# Mutating a minibinder against the kinase RsbW

The binder covers a largely helical surface of the serine/threonine-protein kinase RsbW from Caloranaerobacter, where a hydrophobic stretch lies beside a row of acidic side chains. It has 93 residues and meets this surface with two helices.

Target sequence: MVEAANQNKGDIIKLTIPAMAEYVSVVRLTSSAIASRIGFDIEEIEDIKVAIAEACTMIIKNGEKQNIDINFEILADILNISVQAKYFVCQERDNKVFDVYDNKSLSILIIESLMDKVECESCDGIVCLKMMKKLRVDV

Starting binder: ELVITFTFEADDDDEDELREVIDKLDEIMEVFARENPADGLSVDFYVEDGDIVQTIRIDDDDYGSDDYFELIYRLYLKLERLPRALLRKIRRR

Modelled complex:
């Protein structure tokens, strides 16, 4: 009876982890399951897993003791992933953290190579990294 | 000098596609070198018989090759998928 709402919206899966390296495996496993259900092949699934793990690791290295909010949005043949965290002002220990705004970090280049699109934004102490991969379309 | 060579099978007759992949890999390695300075380390990519070849050279100097080797292996595992992923993206445009 609720099919109309589902037909007009993509599915959204939300995951929150502590900003600690040992929890990144949860994100990798979740993304693998989602990508498999969409129909990505094995190589594409591994690329997605590496990209999302790189995003989480980048945030963990550049922030302290914050949760990471991951959103998976499934729109027909498109997977949108956002990785978001509140960016605390303890980063004076590593000035290189601010290079994220320039999209010139190694992590951003790696994600860009594995995914179809990547964007990184920062506003009001929140960093959000968005990536997208489209399922291959038969011709 | 220690020389490590990796071949990424692409089986691609289109040298422009392979060159485009190599240009991106060169950009990534320039950023890597800035973030991880290591004297006596060089990485080159080139096309050979439709494949992409990576050559890593490590000088044997005072710092010690074990530290360089560990750094390279850690980052190689992170980067190993990039040639295939980049080529797939180019082929789908």
């Amino acid at each position: 009876m609720v099919e109309a709402a589902n037909q007009n919206k993509g599915d959204i899966i939300k995951l929150t982890i502590p900003a600690m390296a040992e929890y990144v495996s949860v994100v990798r496993l979740t993304s693998s399951a989602i990508a498999s259900r969409i129909g990505f092949d094995i190589e594409e699934i591994e690329d997605i897993k590496v990209a999302i793990a790189e995003a989480c690791t980048m945030i963990i290295k550049n922030g302290e003791k914050q949760n990471i909010d991951i959103n998976f949005e499934i729109l027909a043949d498109i997977l949108n992933i956002s990785v978001q965290a509140k960016y605390f002002v303890c980063q004076e220990r590593d000035n290189k953290v601010f290079d994220v705004y320039d999209n010139k970090s190694l992590s951003i280049l790696i994600i860009e190579s594995l995914m179809d699109k990547v964007e990184c934004e920062s506003c009001d102490g929140i960093v959000c990294l968005k990536m997208m991969k489209k399922l291959r379309v038969d011709v | 000098e220690l020389v490590i060579t990796f071949t990424f099978e692409a089986d691609d007759d289109d040298e422009d596609e392979l060159r485009e992949v190599i240009d991106k890999l060169d950009e990534i390695m320039e950023v890597f070198a800035r973030e991880n300075p290591a004297d006596g380390l060089s990485v080159d990519f080139y096309v050979e018989d439709g494949d992409i070849v990576q050559t890593i050279r490590i000088d044997d100097d005072d710092y010690g090759s074990d530290d360089y080797f560990e750094l390279i292996y850690r980052l190689y595992l992170k980067l190993e998928r990039l040639p295939r992923a980049l080529l797939r993206k180019i082929r789908r445009r």

All structures and effects described here come from computation, not experiment. Each mutant is made from, and compared with, the template, meaning the best binder so far.

## Glu35 to Phe, Leu82 to Asn

Problem: What happens when helix 1 gains a ring and helix 2 an amide?

Solution: The mutant ranks far lower. Glu35 hydrogen-bonded to the backbone of target Leu106, whereas Phe only rests against target Ser105. Asn82 trades nonpolar contact with target Ile110 and Leu114 for a hydrogen bond to Ser113. Either loss could be responsible.

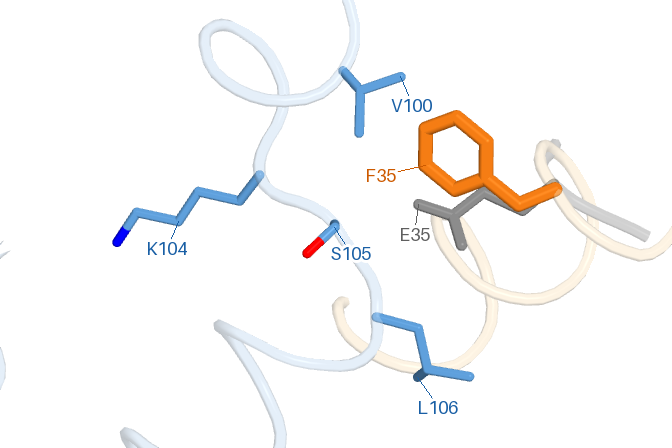
Glu35 to Phe near target Lys104, Ser105 and Leu106, with the old side chain gray, the new one orange and target residues blue. Each close-up shows one of several predicted models, with close polar atoms joined by dashes; the text counts only contacts that most of the models share.

## Ile28 to Val, Leu82 to Ala

Problem: How does trimming a hydrophobic side chain on each helix work out?

Solution: The mutant outperforms the template in silico and replaces it. Ile28 lay against target Leu109, which Val only grazes, and Ala82 just brushes target Ser113 and Leu114. Elsewhere, binder Leu75 reaches target Ile110, and binder Arg88 pairs with target Glu43. Less bulk may let the helices settle better, though neither mutation can be credited alone.

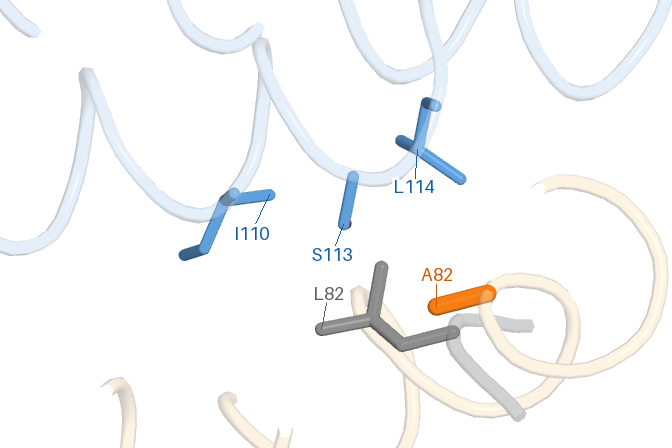
Leu82 to Ala beside target Ile110, Ser113 and Leu114.

## Arg81 to Lys, Ala82 to Phe

Problem: What about a different cation next to an aromatic ring on helix 2?

Solution: The predicted effect is strongly negative. Arg81 touched target Glu46 and formed a salt bridge with Asp47, while the shorter Lys finds no lasting partner. Phe82 contacts target Ile110, Ser113 and Leu114, but binder Leu75 loses its contact, perhaps because the ring props the helix away.

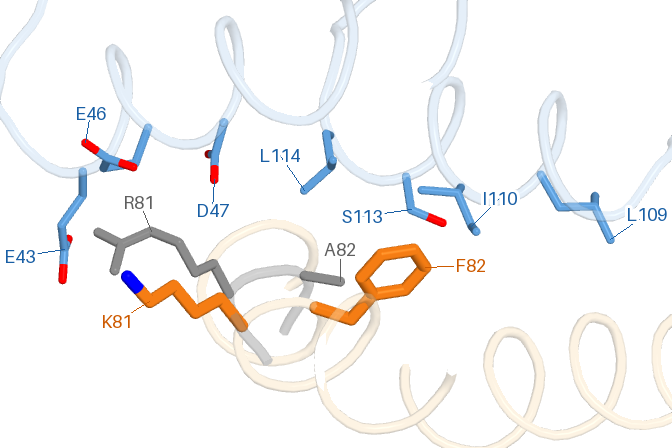
Arg81 to Lys and Ala82 to Phe, with target Glu46, Asp47, Ile110 and Leu114.

## Lys78 to Leu, Arg92 to Asn

Problem: How does helix 2 fare with these positive charges removed?

Solution: This is a poorer predicted binder. Leu78 keeps Lys's contact with target Ile110 but cannot pair with Glu54. Arg92 had a salt bridge to target Asp116 and a hydrogen bond to the Lys134 backbone; Asn simply lies against target Arg136.

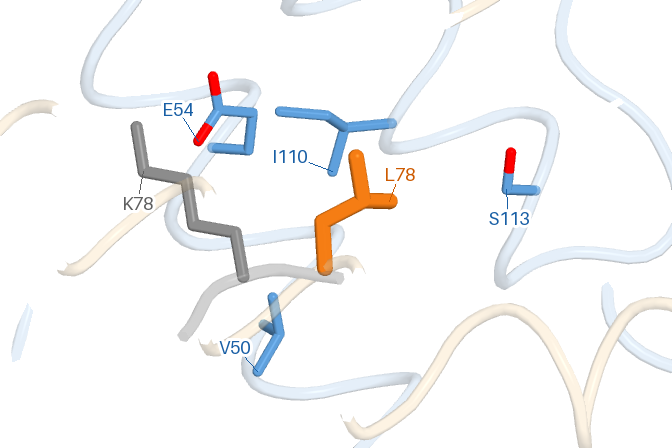
Lys78 to Leu near target Val50, Glu54 and Ile110.

## Ala85 to Val, Leu86 to Phe

Problem: What follows from enlarging these neighbors on helix 2?

Solution: The mutant underperforms badly in silico. In the template, Ala85 sits against target Leu114 and Leu86 against target Ser113. The mutant cannot be placed reliably on the target, so crowding is only a guess.

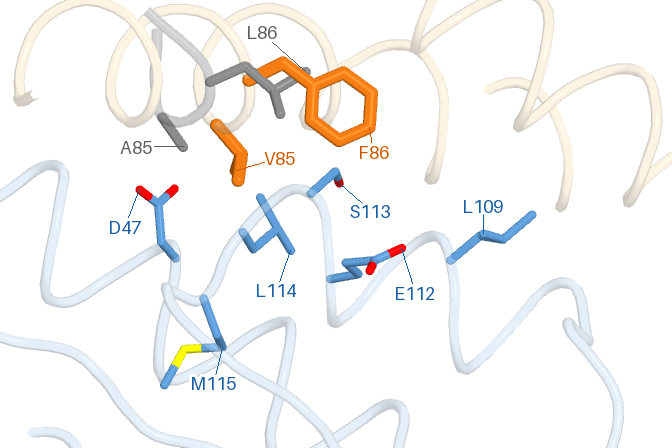
Ala85 to Val and Leu86 to Phe, overlaid on the template's pose near target Ser113 and Leu114.

## Phe32 to Ile, Lys89 to Val

Problem: How do beta-branched side chains suit these positions?

Solution: They are computed to be highly unfavorable together, leaving the binding mode uncertain. Phe32 covered target Leu106, and Lys89 hydrogen-bonded to the backbone of target Glu112 and Met115. Val's side chain cannot donate such bonds, and both replacements are less suited to helices.

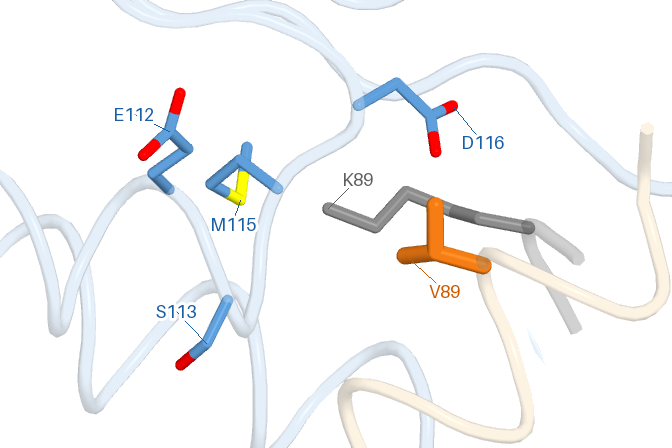
Lys89 to Val, overlaid on the template's pose near target Glu112, Met115 and Asp116.

## Phe32 to Leu, Leu79 to Lys

Problem: What comes of an aliphatic residue on helix 1 and a new charge on helix 2?

Solution: The pair ranks much lower. Leu32 scarcely reaches target Leu106, which Phe covered. Leu79 touched target Ile110, but Lys makes no persistent contact, and binder Lys78 loses that residue too. Thinner hydrophobic cover is a plausible cause.

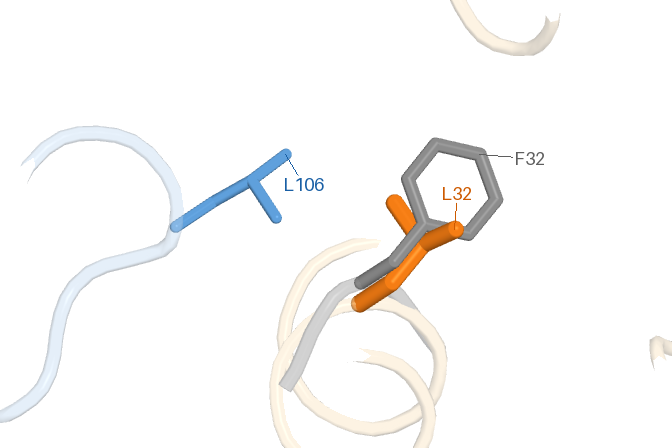
Phe32 to Leu beside target Leu106.

## Lys78 to Leu

Problem: What does this mutation do by itself?

Solution: Its predicted effect is negative. Leu again touches target Ile110 and gives up the salt bridge to Glu54, and although binder Arg74 takes over that partner, the mutant still trails. Lys probably fits because its hydrocarbon stem serves the nonpolar residue while its tip serves the acid.

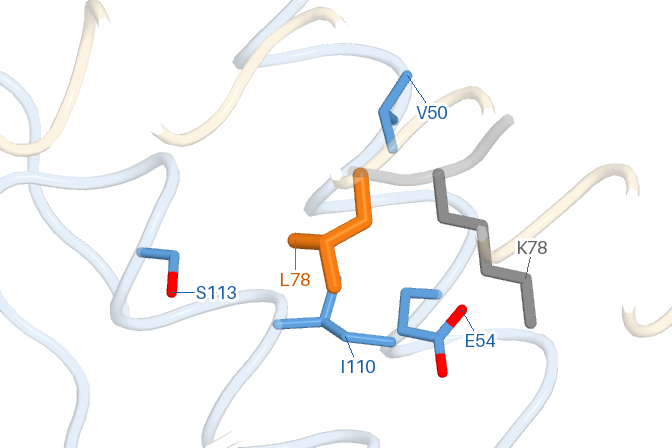
Lys78 to Leu, with target Glu54, Ile110 and Ser113.

## Arg19 to Gln

Problem: Does the charge at this helix 1 position matter?

Solution: The ranking is essentially unchanged, and the template stays. Neither Arg nor Gln consistently contacts the target, so there is probably little to gain or lose here.

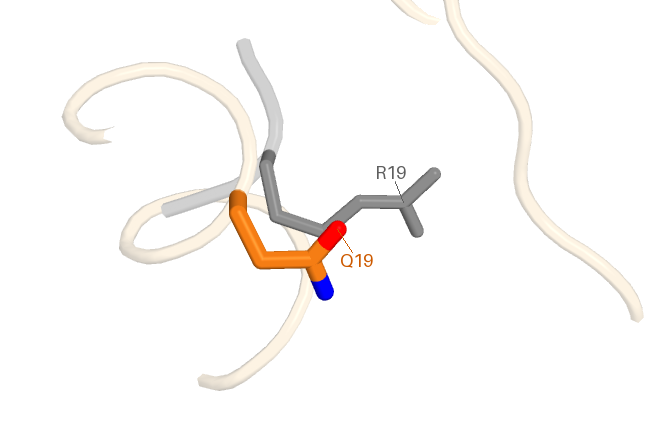
Arg19 to Gln, with no target residue close enough to draw.

## Leu86 to Val

Problem: What is the effect of a shorter side chain here on helix 2?

Solution: The predicted effect is neutral, and the mutation is not kept. Val touches target Ser113 just as Leu did, suggesting that this contact does not need Leu's full length.

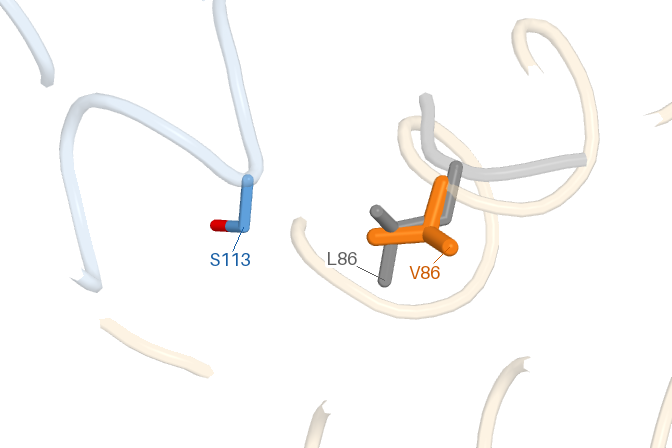
Leu86 to Val beside target Ser113.

## Ala82 to Gln

Problem: How does an amide fare here without a second mutation?

Solution: It makes a far poorer predicted binder. Where Ala made light contact, Gln hydrogen-bonds to target Ser113, but binder Leu75 loses target Ile110. Since Asn, Phe and Leu also occurred in designs ranking below their Ala counterparts, space may matter more here than an added bond.

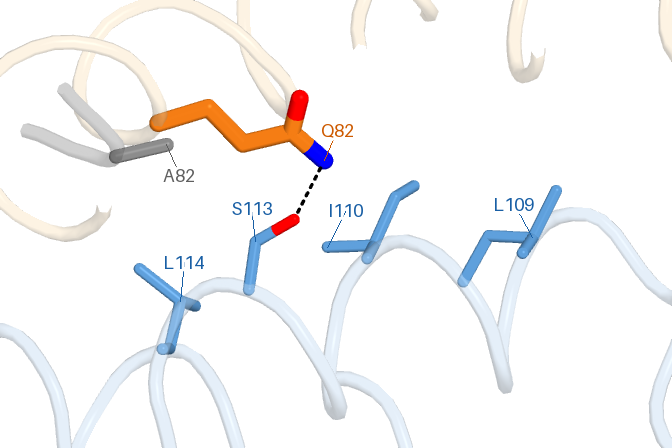
Ala82 to Gln among target Leu109, Ile110, Ser113 and Leu114.

## Phe32 to Trp

Problem: What does a larger ring do opposite target Leu106?

Solution: It is computed to be very unfavorable. Phe lay against that leucine, whereas the Trp mutant has no trustworthy placement. With Ile and Leu also appearing in poor mutants, albeit alongside other mutations, the site seems particular about shape.

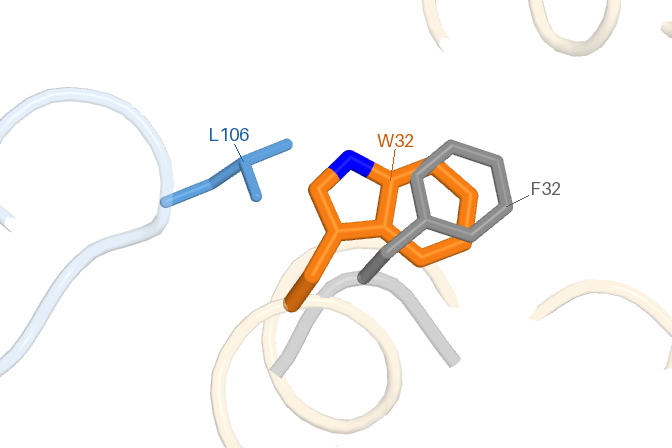
Phe32 to Trp, overlaid on the template's pose beside target Leu106.

## Lys24 to Phe

Problem: What happens when a ring replaces this charge on helix 1?

Solution: The mutant ranks higher and becomes the template. Lys24 paired with target Glu112 in the starting design but has no stable partner by this stage. Phe lies against target Leu109 and Ser113, and binder Val28 now meets Leu109 more fully. The gain likely comes from burying more of that hydrophobic surface.

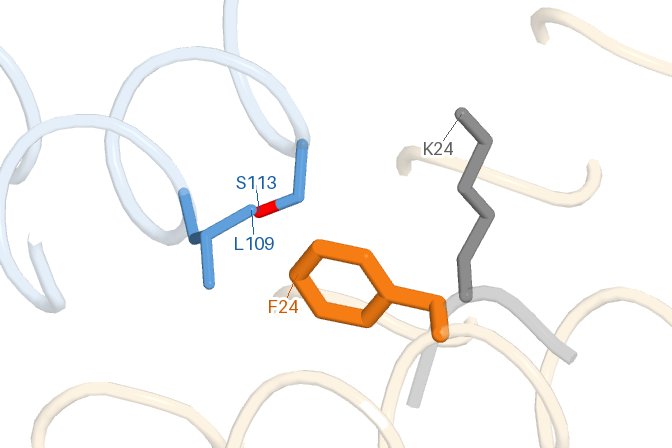
Lys24 to Phe beside target Leu109 and Ser113.

## Asp67 to Glu, Arg92 to Asn

Problem: How do a longer acid and a neutral amide affect helix 2?

Solution: The mutant ranks about level and is not adopted. Position 67 makes no sustained contact either way. In this template Arg92 lies near the like charge of target Arg136; Asn keeps the contact without that charge, to no evident benefit.

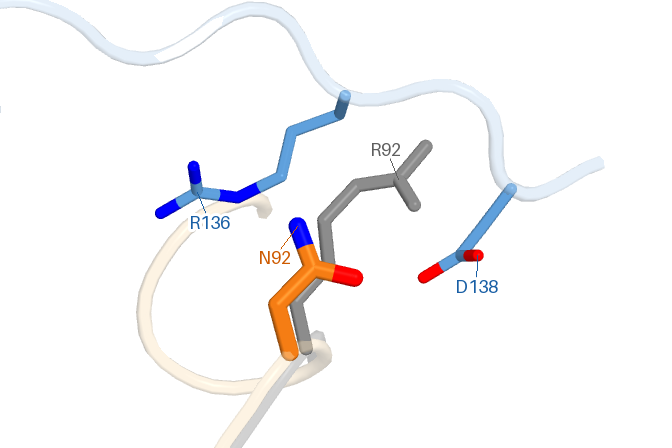
Arg92 to Asn near target Arg136 and Asp138.

## Val31 to Ala

Problem: What does shrinking this helix 1 residue do?

Solution: It makes little difference in silico, so Val stays. Ala still touches target Leu106, while binder Arg34 and Glu35 gain hydrogen bonds to the backbone of target Lys104 and Leu106, respectively. These may offset the smaller side chain.

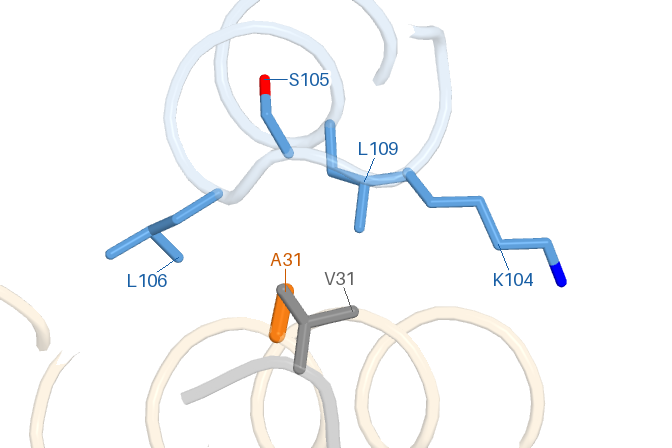
Val31 to Ala near target Ser105, Leu106 and Leu109.

## Ala85 to Phe

Problem: How does a ring fare opposite target Leu114?

Solution: The predicted effect is sharply negative. Ala touched Leu114, and Phe spreads along target Ser113 to Asp116, but binder Arg88 loses its salt bridge to target Asp47. As with the mutant containing Val85, extra bulk may disturb a close fit.

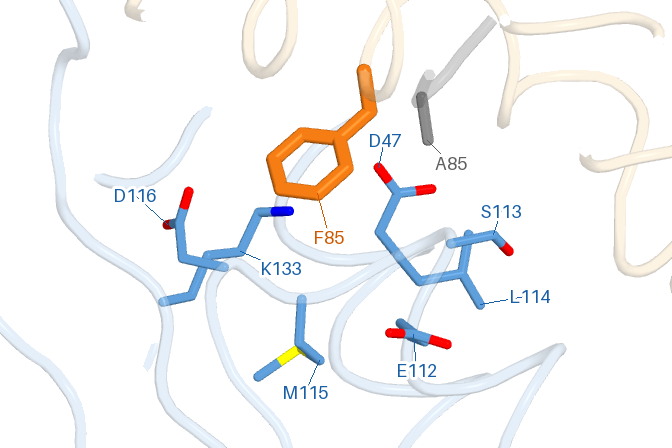
Ala85 to Phe with target Asp47 and Ser113 to Asp116.

## What the target wants

The best design carries Ile28 to Val, Leu82 to Ala and Lys24 to Phe. It ranks far above the start, with a confidently predicted interface.

Final binder: ELVITFTFEADDDDEDELREVIDFLDEVMEVFARENPADGLSVDFYVEDGDIVQTIRIDDDDYGSDDYFELIYRLYLKLERAPRALLRKIRRR

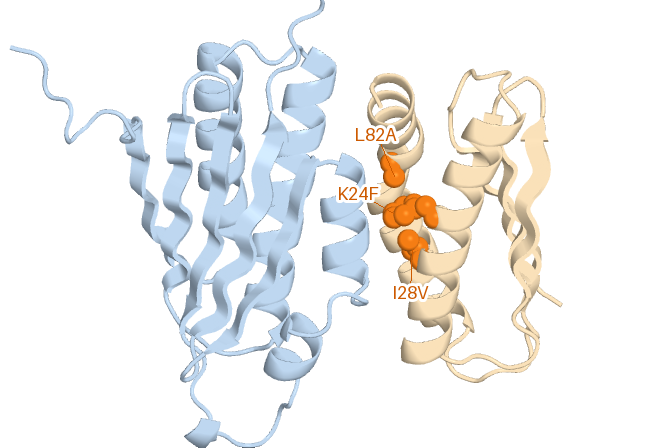
The final complex, with the target pale blue, the binder pale orange and side chains that differ from the start as orange spheres.

On helix 1, the predictions favor hydrophobic cover for target Leu109 and Leu106: Phe at binder positions 24 and 32, with Val28 between them. Position 31 accepts Val or Ala.

On helix 2, they favor Ala at 82 and 85, facing target Leu114, and either Leu or Val at 86. Long, positively charged side chains complete the interface: binder Lys78 pairs with target Glu54, binder Arg81, Arg84 and Arg88 meet target Glu43 and Asp47, and binder Lys89 bonds to the target backbone. Of these, only Lys78 is tested alone. Binder positions 19, 67 and 92 appear tolerant of the replacements tried.

The predictions argue against Trp at 32, against losing the charge at 78, and against larger side chains at 82 or 85, even when these add contacts of their own.